# Reshaping a nanobody against a Nocardioides anti-sigma factor antagonist

A methionine on a β-strand, next to a helix carrying two arginines, marked the site on our target, an anti-sigma factor antagonist from Nocardioides. The binder was a 125-residue nanobody, numbered here sequentially along its chain. All structures and binding outcomes were computed rather than measured.

Target sequence: MQTTRTFTMAVSGDLDLEGALRLREAVCRQLAPDVAADVTMDLTDVRFIDCSGVGALLWTRRRVRDSGGTLVLSGGNRSVTRLLHPLGLSAVLSETRRLA

Starting nanobody: QVQLVESGGGSVQAGGSLRLSCAASGSISSFQAMGWFRQAPGKEREGVAALNVRTGRAYYANSVKGRFTVSLDNAKNTVYLQMNSLKPEDTALYYCAAPRDAFVISTGIWDYVYWGQGTQVTVSA

Folding the sequences together gives this model.
Amino acid sequence: MQTTRTFTMAVSGDLDLEGALRLREAVCRQLAPDVAADVTMDLTDVRFIDCSGVGALLWTRRRVRDSGGTLVLSGGNRSVTRLLHPLGLSAVLSETRRLA
Amino acid sequence: QVQLVESGGGSVQAGGSLRLSCAASGSISSFQAMGWFRQAPGKEREGVAALNVRTGRAYYANSVKGRFTVSLDNAKNTVYLQMNSLKPEDTALYYCAAPRDAFVISTGIWDYVYWGQGTQVTVSA
Repeated sequence: MQTTRTFTMAVSGDLDLEGALRLREAVCRQLAPDVAADVTMDLTDVRFIDCSGVGALLWTRRRVRDSGGTLVLSGGNRSVTRLLHPLGLSAVLSETRRLA
Repeated sequence: QVQLVESGGGSVQAGGSLRLSCAASGSISSFQAMGWFRQAPGKEREGVAALNVRTGRAYYANSVKGRFTVSLDNAKNTVYLQMNSLKPEDTALYYCAAPRDAFVISTGIWDYVYWGQGTQVTVSA
């Protein structure tokens, strides 16, 4: 029986067509499908996401759930968070902060 | 060929502090990301921290959050792990590591391909 591991995956670029492919490749390298992992995916440095990127995140969530773990998203700007919220991916707030 | 060398390990009493260093044979900036890992006797190697070298943003395991800090000194070509409020549970062999690719930066072990040989940290009660 495998114990569940907890770790962070931070995306450091845009989640467009190319970024989505790179995310899928990184997930395959970093997440064994038969090892349960609780993953926080940090989107703080993602400035843009489109349908390809959303697809890669949904695919990642399925892969993590199929392994017995959970995926939580963290960070992301307002446009990213707004896009992801109706898809049940949001457990994380990225708020516009007032800079004083 | 890239080599990573850790230093700064040692023995300290609980509540104490240590600073680990990770030096690279090539430029640290060429790695785009670095990670710190640890392995206690009889346990699996686990992620402690990760650093985006370009942005300076760091990510920490929950067990060390608030106590450990990663920093980078480009002039000295060195990444540091400042460990404060040390506990006996922090006793382990500590490694720095670098991934082949930094598009996804992780505290998980699987994408890290360049490893140092480790430096021992021992925290006595």

The binder's CDR3 initially paired with the target strand from Thr8 to Ser12, around that methionine, Met9, and reached the helix at Arg22, Arg29 and Gln30. CDR2 lay against the target's Asp42, Thr44 and Asp45. Each mutant was compared with the parent sequence, meaning the best design up to that point.

## Val104 to Ala

The Val104 to Ala mutant was predicted to engage the target far less strongly than the parent sequence did. This CDR3 valine had spanned the target's Met9 and Ala26, whereas alanine reached only Met9. Removing two methyl groups probably left a gap between strand and helix.

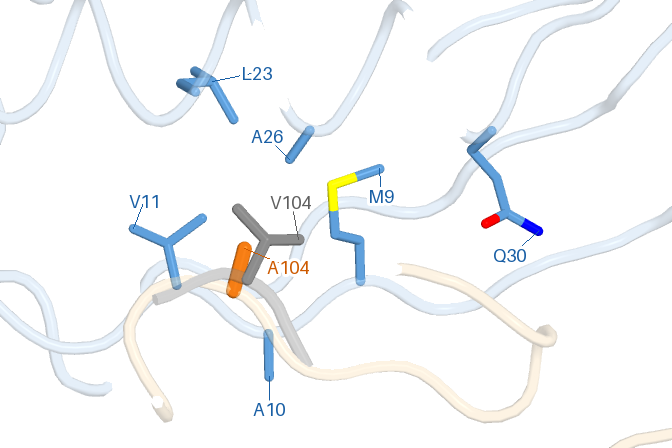
Val104 to Ala near target Met9 and Ala26, with the old side chain gray, the new one orange and target residues blue. Each close-up shows one of several predicted models, with close polar atoms joined by dashes; the text counts only contacts that most of the models share.

## Arg57 to Thr, Gly108 to Phe, Trp110 to Phe, Asp111 to Tyr

Predicted affinity was compromised for this quadruple mutant. Phe108 gained a hydrophobic patch on the target at Phe7, Met9 and Leu31, but Phe110 only grazed the helix. The salt bridges from binder Arg57 to target Asp45 and from binder Asp111 to target Arg29 both disappeared, so the losses may have outweighed the new packing.

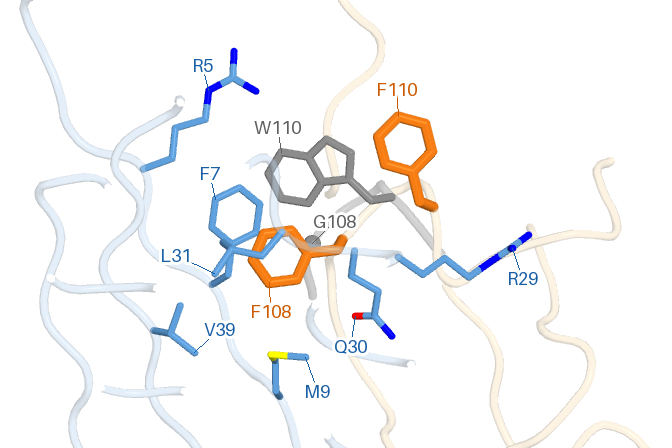
Gly108 to Phe and Trp110 to Phe, with target Phe7, Met9, Arg29 and Gln30.

## Ile105 to Val

Ile105 to Val came out of the prediction as probably tighter than the parent sequence, and was carried forward. Both residues made the same backbone hydrogen bond with target Ala10, so the local contacts did not explain the gain. Elsewhere, CDR2 picked up contacts with target Ser12, Asp45 and Leu99, perhaps through a small shift in seating.

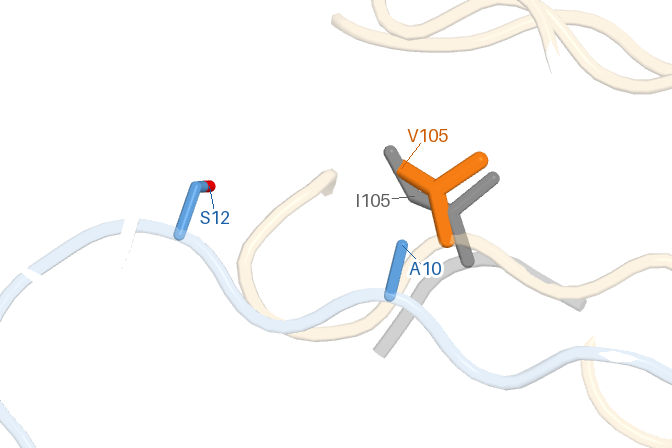
Ile105 to Val beside target Ala10 and Ser12.

## Phe103 to Glu, Asp111 to Ser

For this double mutant, computed affinity declined sharply, and no reliable complex emerged. Phe103 had nestled among the target's Val11, Leu15, Gly19 and Arg22. A carboxylate would plausibly suit that largely nonpolar pocket poorly, although Asp111's bridge to target Arg29 was removed too.

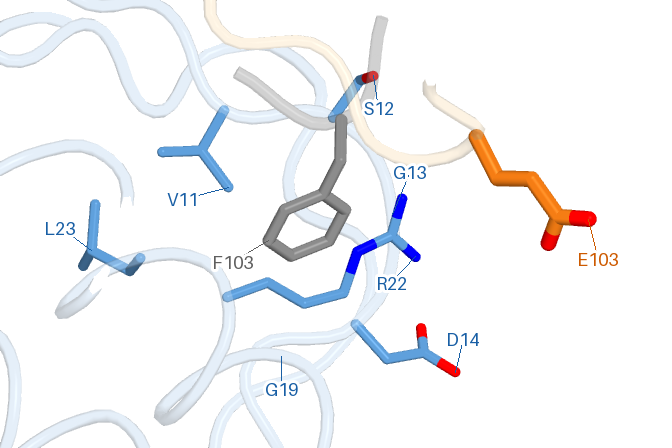
Phe103 to Glu laid onto the parent's pose, with target Val11, Gly19 and Arg22.

## Asp101 to Trp, Ser106 to Arg

This mutant was expected to engage the target far less strongly than its parent, and could not be placed with confidence. Tryptophan could not replace Asp101's salt bridge to target Arg22. Arginine may also have crowded the spot where Ser106 had bonded to the backbone of target Thr8.

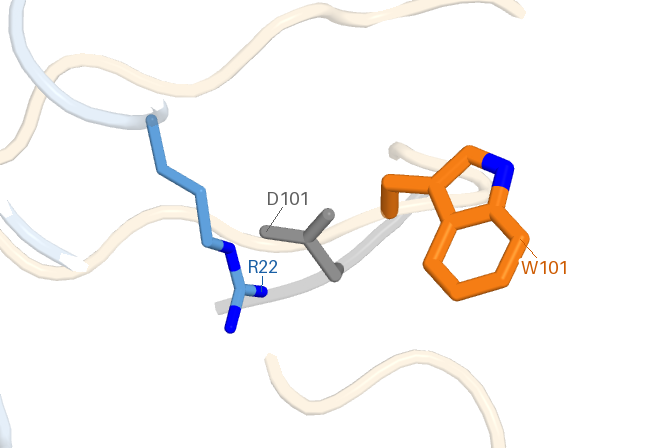
Asp101 to Trp laid onto the parent's pose, beside target Arg22.

## Ala58 to Thr

Predicted affinity was severely compromised by Ala58 to Thr. The alanine's backbone had hydrogen-bonded to Thr96 in the target's C-terminal tail. Threonine kept no stable contact, and neighbouring CDR2 contacts with target Leu99 vanished, suggesting little room for a larger side chain.

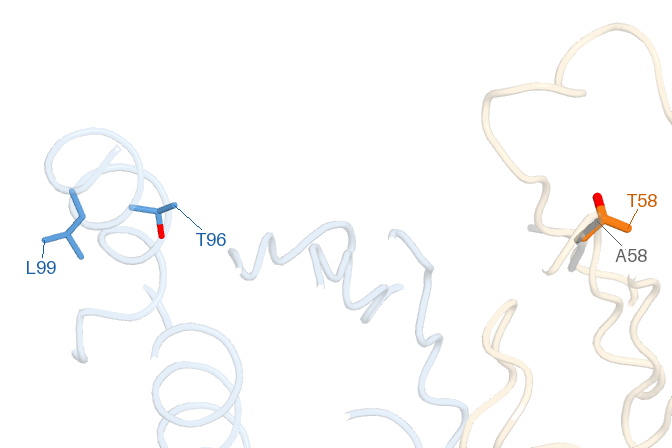
Ala58 to Thr, with target Thr96 and Leu99.

## Gly56 to Ser, Tyr59 to Thr, Asp101 to Gly, Ile109 to Asp

The modelling flagged this combination as probably far looser than the parent sequence, with no dependable pose. Tyr59 had covered the target's Thr8, Ala10, Asp42 and Thr96, more than threonine could be expected to span. The bridge from Asp101 to target Arg22 was also removed, so no single cause stood out.

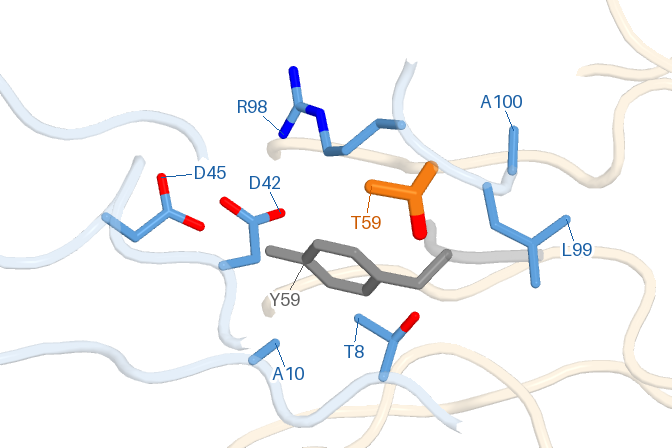
Tyr59 to Thr, with target Thr8, Ala10 and Asp42.

## Ala102 to Asn, Phe103 to Tyr

For these adjacent CDR3 mutations, predicted affinity fell steeply. Tyr103 stayed in the pocket and added hydrogen bonds to the backbone of target Asp14 and Gly19, but Asn102 lost alanine's backbone bond to target Ser12. The extra hydroxyl or the larger neighbour may have unseated the loop.

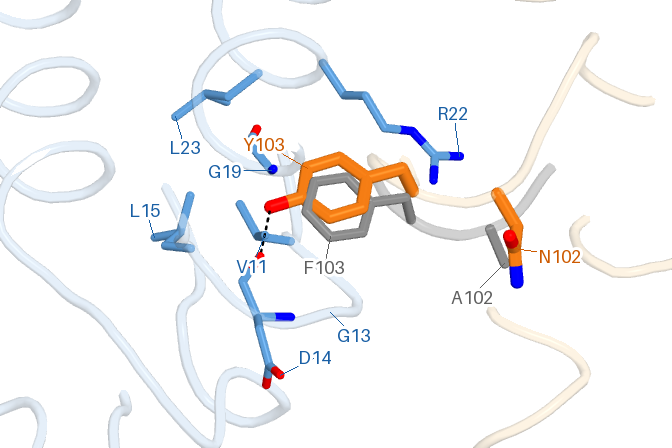
Phe103 to Tyr and Ala102 to Asn, with target Val11, Asp14, Gly19 and Arg22.

## Asp111 to Leu

The Asp111 to Leu mutant was predicted to engage the target about as strongly as the parent did, and was not retained. Leucine gave up the salt bridge to target Arg29 and the hydrogen bond to Gln30, and instead lay against both residues and Ala26. Nonpolar packing apparently compensated.

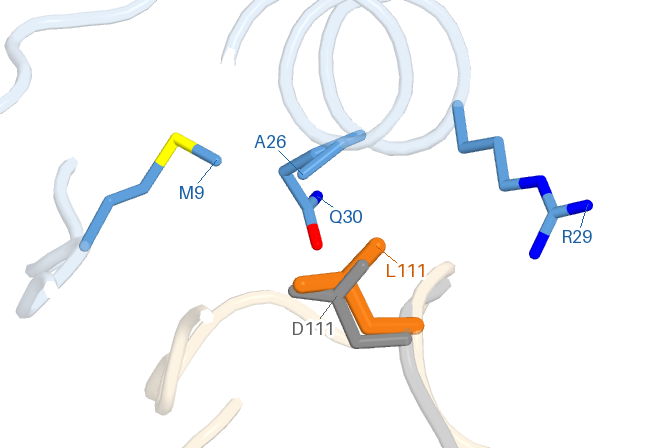
Asp111 to Leu against target Ala26, Arg29 and Gln30.

## Gly56 to Ile, Tyr59 to Phe, Val105 to Ile, Ser106 to Gly

Computed affinity was badly compromised in this mutant. Ile56 lost the backbone bond to target Leu99, Phe59 no longer reached target Asp42 or Thr96, and Gly106 lacked the hydroxyl that had bonded to target Thr8. Position 105 also reverted to the less favoured isoleucine, so several losses probably added up.

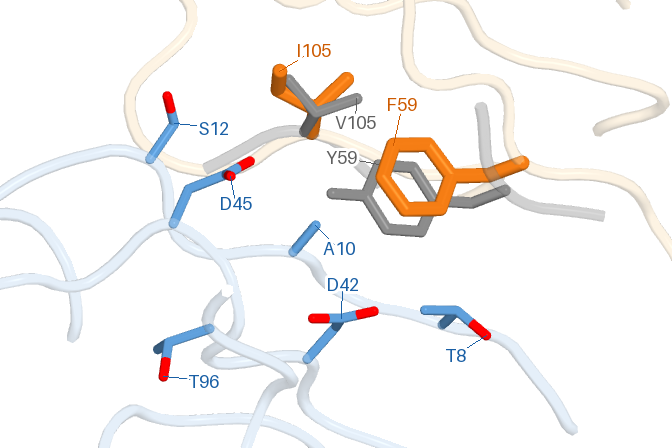
Tyr59 to Phe and Val105 to Ile, with target Thr8, Ala10, Asp42 and Thr96.

## Arg57 to Tyr, Tyr59 to Gly, Phe103 to Asn, Val104 to Thr

These four mutations were flagged as probably far looser in the prediction, which found no convincing complex. They removed Arg57's bridge to target Asp45 and Tyr59's ring, and put polar groups at both nonpolar CDR3 anchors. Any of these could have contributed.

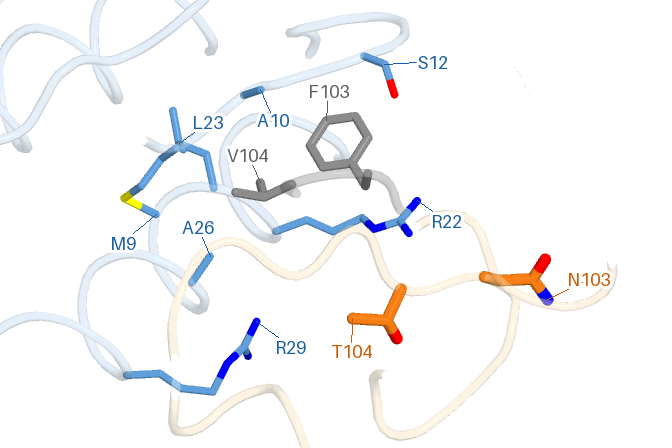
Phe103 to Asn and Val104 to Thr laid onto the parent's pose, with target Met9, Arg22, Leu23 and Ala26.

## Asn52 to His, Tyr59 to Glu

For this CDR2 pair, modelled affinity dropped sharply and the pose became uncertain. Asn52 had hydrogen-bonded to target Ser12, a geometry histidine might not reproduce. Glu59 replaced an aromatic ring with a negative charge that target Asp42 could have repelled.

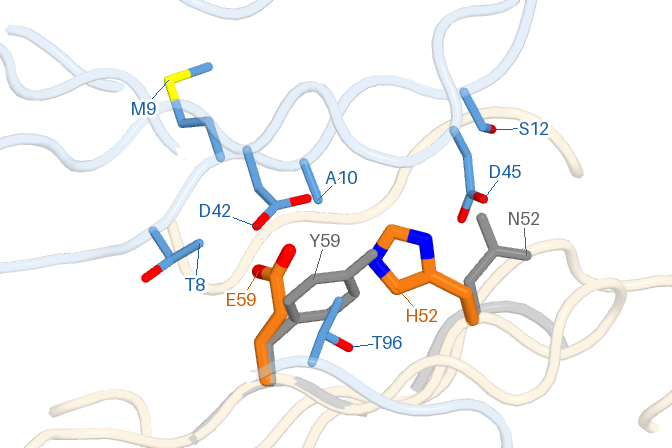
Tyr59 to Glu and Asn52 to His laid onto the parent's pose, with target Ala10, Ser12 and Asp42.

## Arg54 to Phe, Gly56 to Lys, Thr107 to Tyr, Gly108 to Tyr

This mutant was predicted to engage the target far less strongly than the parent sequence. Tyr108 found new packing on target Phe7, Arg29 and Gln30, but Tyr107 lost threonine's hydrogen bonds to target Thr8, likely fraying the strand pairing. Phe54 and Lys56 gave up bonds to target Ser12 and Leu99, respectively.

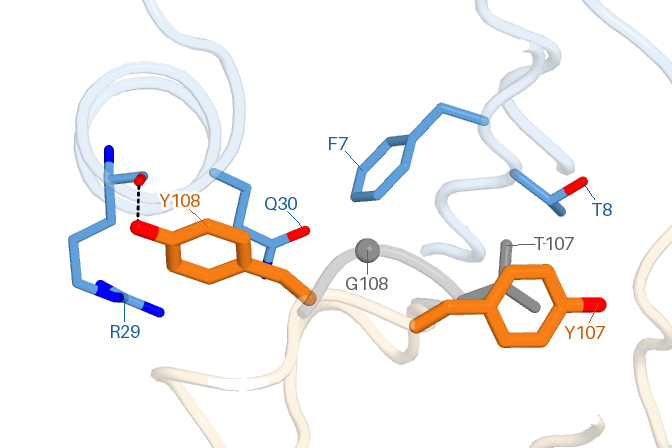
Gly108 to Tyr and Thr107 to Tyr, with target Phe7, Thr8, Arg29 and Gln30.

## Ser106 to Gly, Asp111 to Asn

Expected affinity was compromised for this pair. Gly106 lost the hydrogen bond to target Thr8 and the packing on Met9. Asn111 merely brushed the target helix, seemingly offering neither aspartate's charge nor leucine's nonpolar surface.

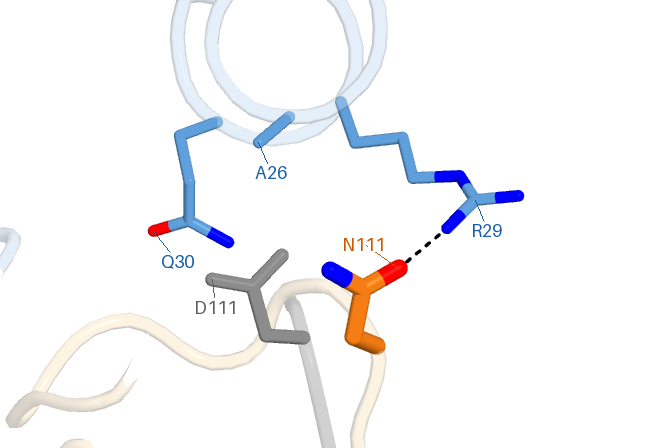
Asp111 to Asn, with target Ala26, Arg29 and Gln30.

## Gly56 to Arg, Trp110 to Asn

The modelling flagged this pair as probably tighter, and it became the parent sequence. Arg56 kept the backbone bond to target Leu99, rested against that residue and added hydrogen bonds to the backbone of Leu99 and Ala100. Asn110 hydrogen-bonded to the backbone of target Arg29, where tryptophan had only packed. Either could have supplied the gain.

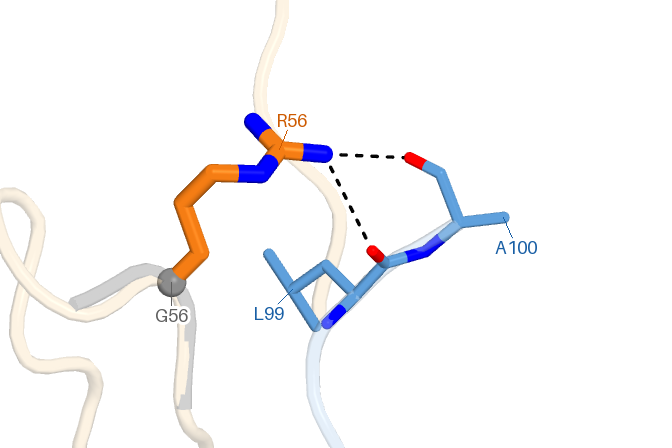
Gly56 to Arg beside target Leu99 and Ala100.

## Ser106 to Asn, Asp111 to Met

For this double mutant, predicted affinity declined. Asn106 touched target Met9 but lost serine's hydrogen bonds to Thr8 and Gln30. Met111 packed on target Ala26 and Arg29 much as leucine had without penalty, which made position 106 the likelier cause.

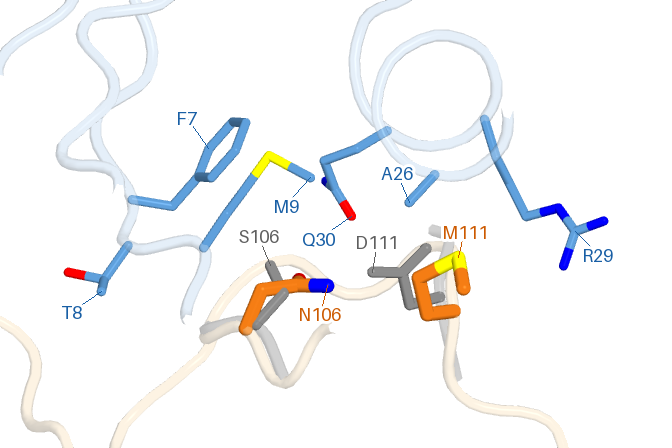
Ser106 to Asn and Asp111 to Met, with target Thr8, Met9, Ala26 and Arg29.

## Ala58 to Glu, Val105 to Met

This mutant was computed to engage the target far less strongly than its parent. Met105 preserved the backbone bond to target Ala10, but Glu58 lost the one to Thr96, and CDR2 bonds to target Arg98 and Leu99 went as well. That resembled the threonine result at position 58, though methionine may have contributed.

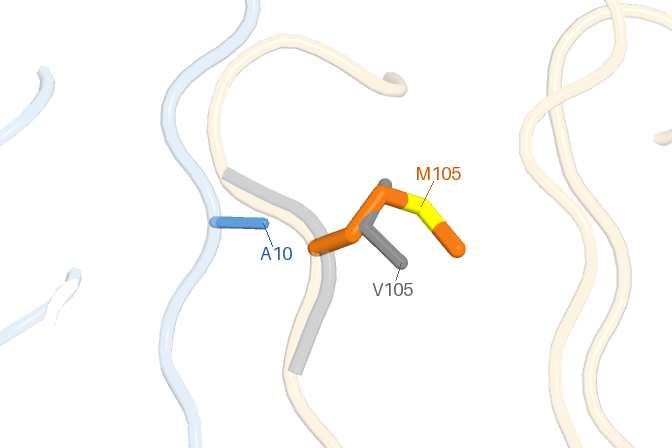
Val105 to Met beside target Ala10.

## Phe31 to Ile, Arg54 to Asn, Ser106 to Thr, Asp111 to Leu

Predicted affinity improved with these four mutations, and all were carried forward. Thr106 kept the hydrogen bond to target Thr8 while packing on Met9, and Leu111 lay on target Ala26 and Arg29. Asn54 lost arginine's bond to target Ser12, and position 31 in CDR1 made no lasting contact before or after. Threonine's hydroxyl plus methyl offered a plausible explanation, but it was never tested alone.

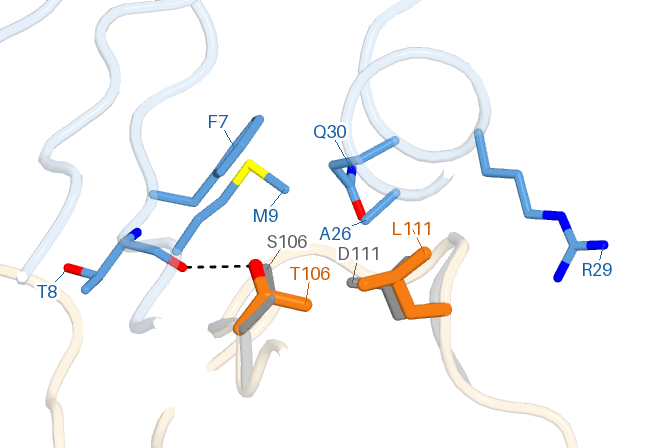
Ser106 to Thr and Asp111 to Leu, with target Thr8, Met9, Ala26 and Arg29.

## Ala58 to Leu, Gly108 to Thr

This pair emerged from the prediction as probably far looser than the parent sequence. Leu58 traded the bond to target Thr96 for contacts with Arg97 and Leu99, while Thr108 gained target Phe7 and Gln30. However, binder Tyr59 lost target Thr8 and Asp42, and framework Glu44 lost its salt bridge to target Arg5, suggesting that the nanobody had shifted.

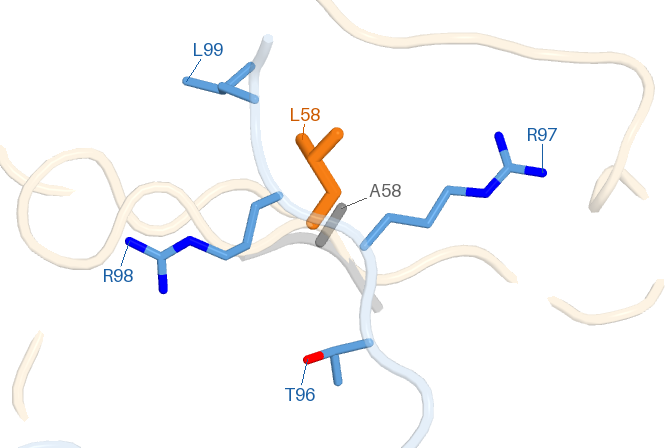
Ala58 to Leu, with target Thr96, Arg97, Arg98 and Leu99.

## What the predictions favoured

The best design carried Ile31, Asn54, Arg56, Val105, Thr106, Asn110 and Leu111. It was predicted to bind far better than the starting nanobody, with a confidently modelled interface.

Final nanobody: QVQLVESGGGSVQAGGSLRLSCAASGSISSIQAMGWFRQAPGKEREGVAALNVNTRRAYYANSVKGRFTVSLDNAKNTVYLQMNSLKPEDTALYYCAAPRDAFVVTTGINLYVYWGQGTQVTVSA

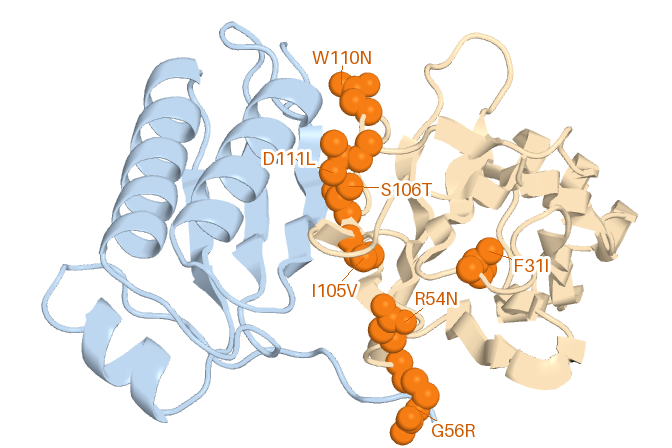
The final complex, with the target pale blue, the binder pale orange and side chains that differ from the start as orange spheres.

The predictions favoured a CDR3 paired with the target strand from Thr8 to Ser12, with valine at 105, a small hydroxyl-bearing residue at 106 and threonine at 107. Binder Phe103 and Val104 supplied nonpolar anchors between strand and helix, beside Asp101's salt bridge to target Arg22. Near target Arg29, binder position 111 accepted either aspartate or leucine, and 110 accepted asparagine.

In CDR2, the preferred designs kept Arg57 against target Asp45, Tyr59 across the strands and a small alanine at 58 beside the tail. Arginine at 56 was the only replacement there to appear in an improved mutant.

The changes to avoid were shrinking Val104, enlarging Ala58 and, on the less direct evidence of combined mutants, making position 103 more polar, replacing Tyr59 or adding a side chain at Gly108. New contacts generally did not pay in these predictions when established strand bonds or CDR2 packing were lost alongside them.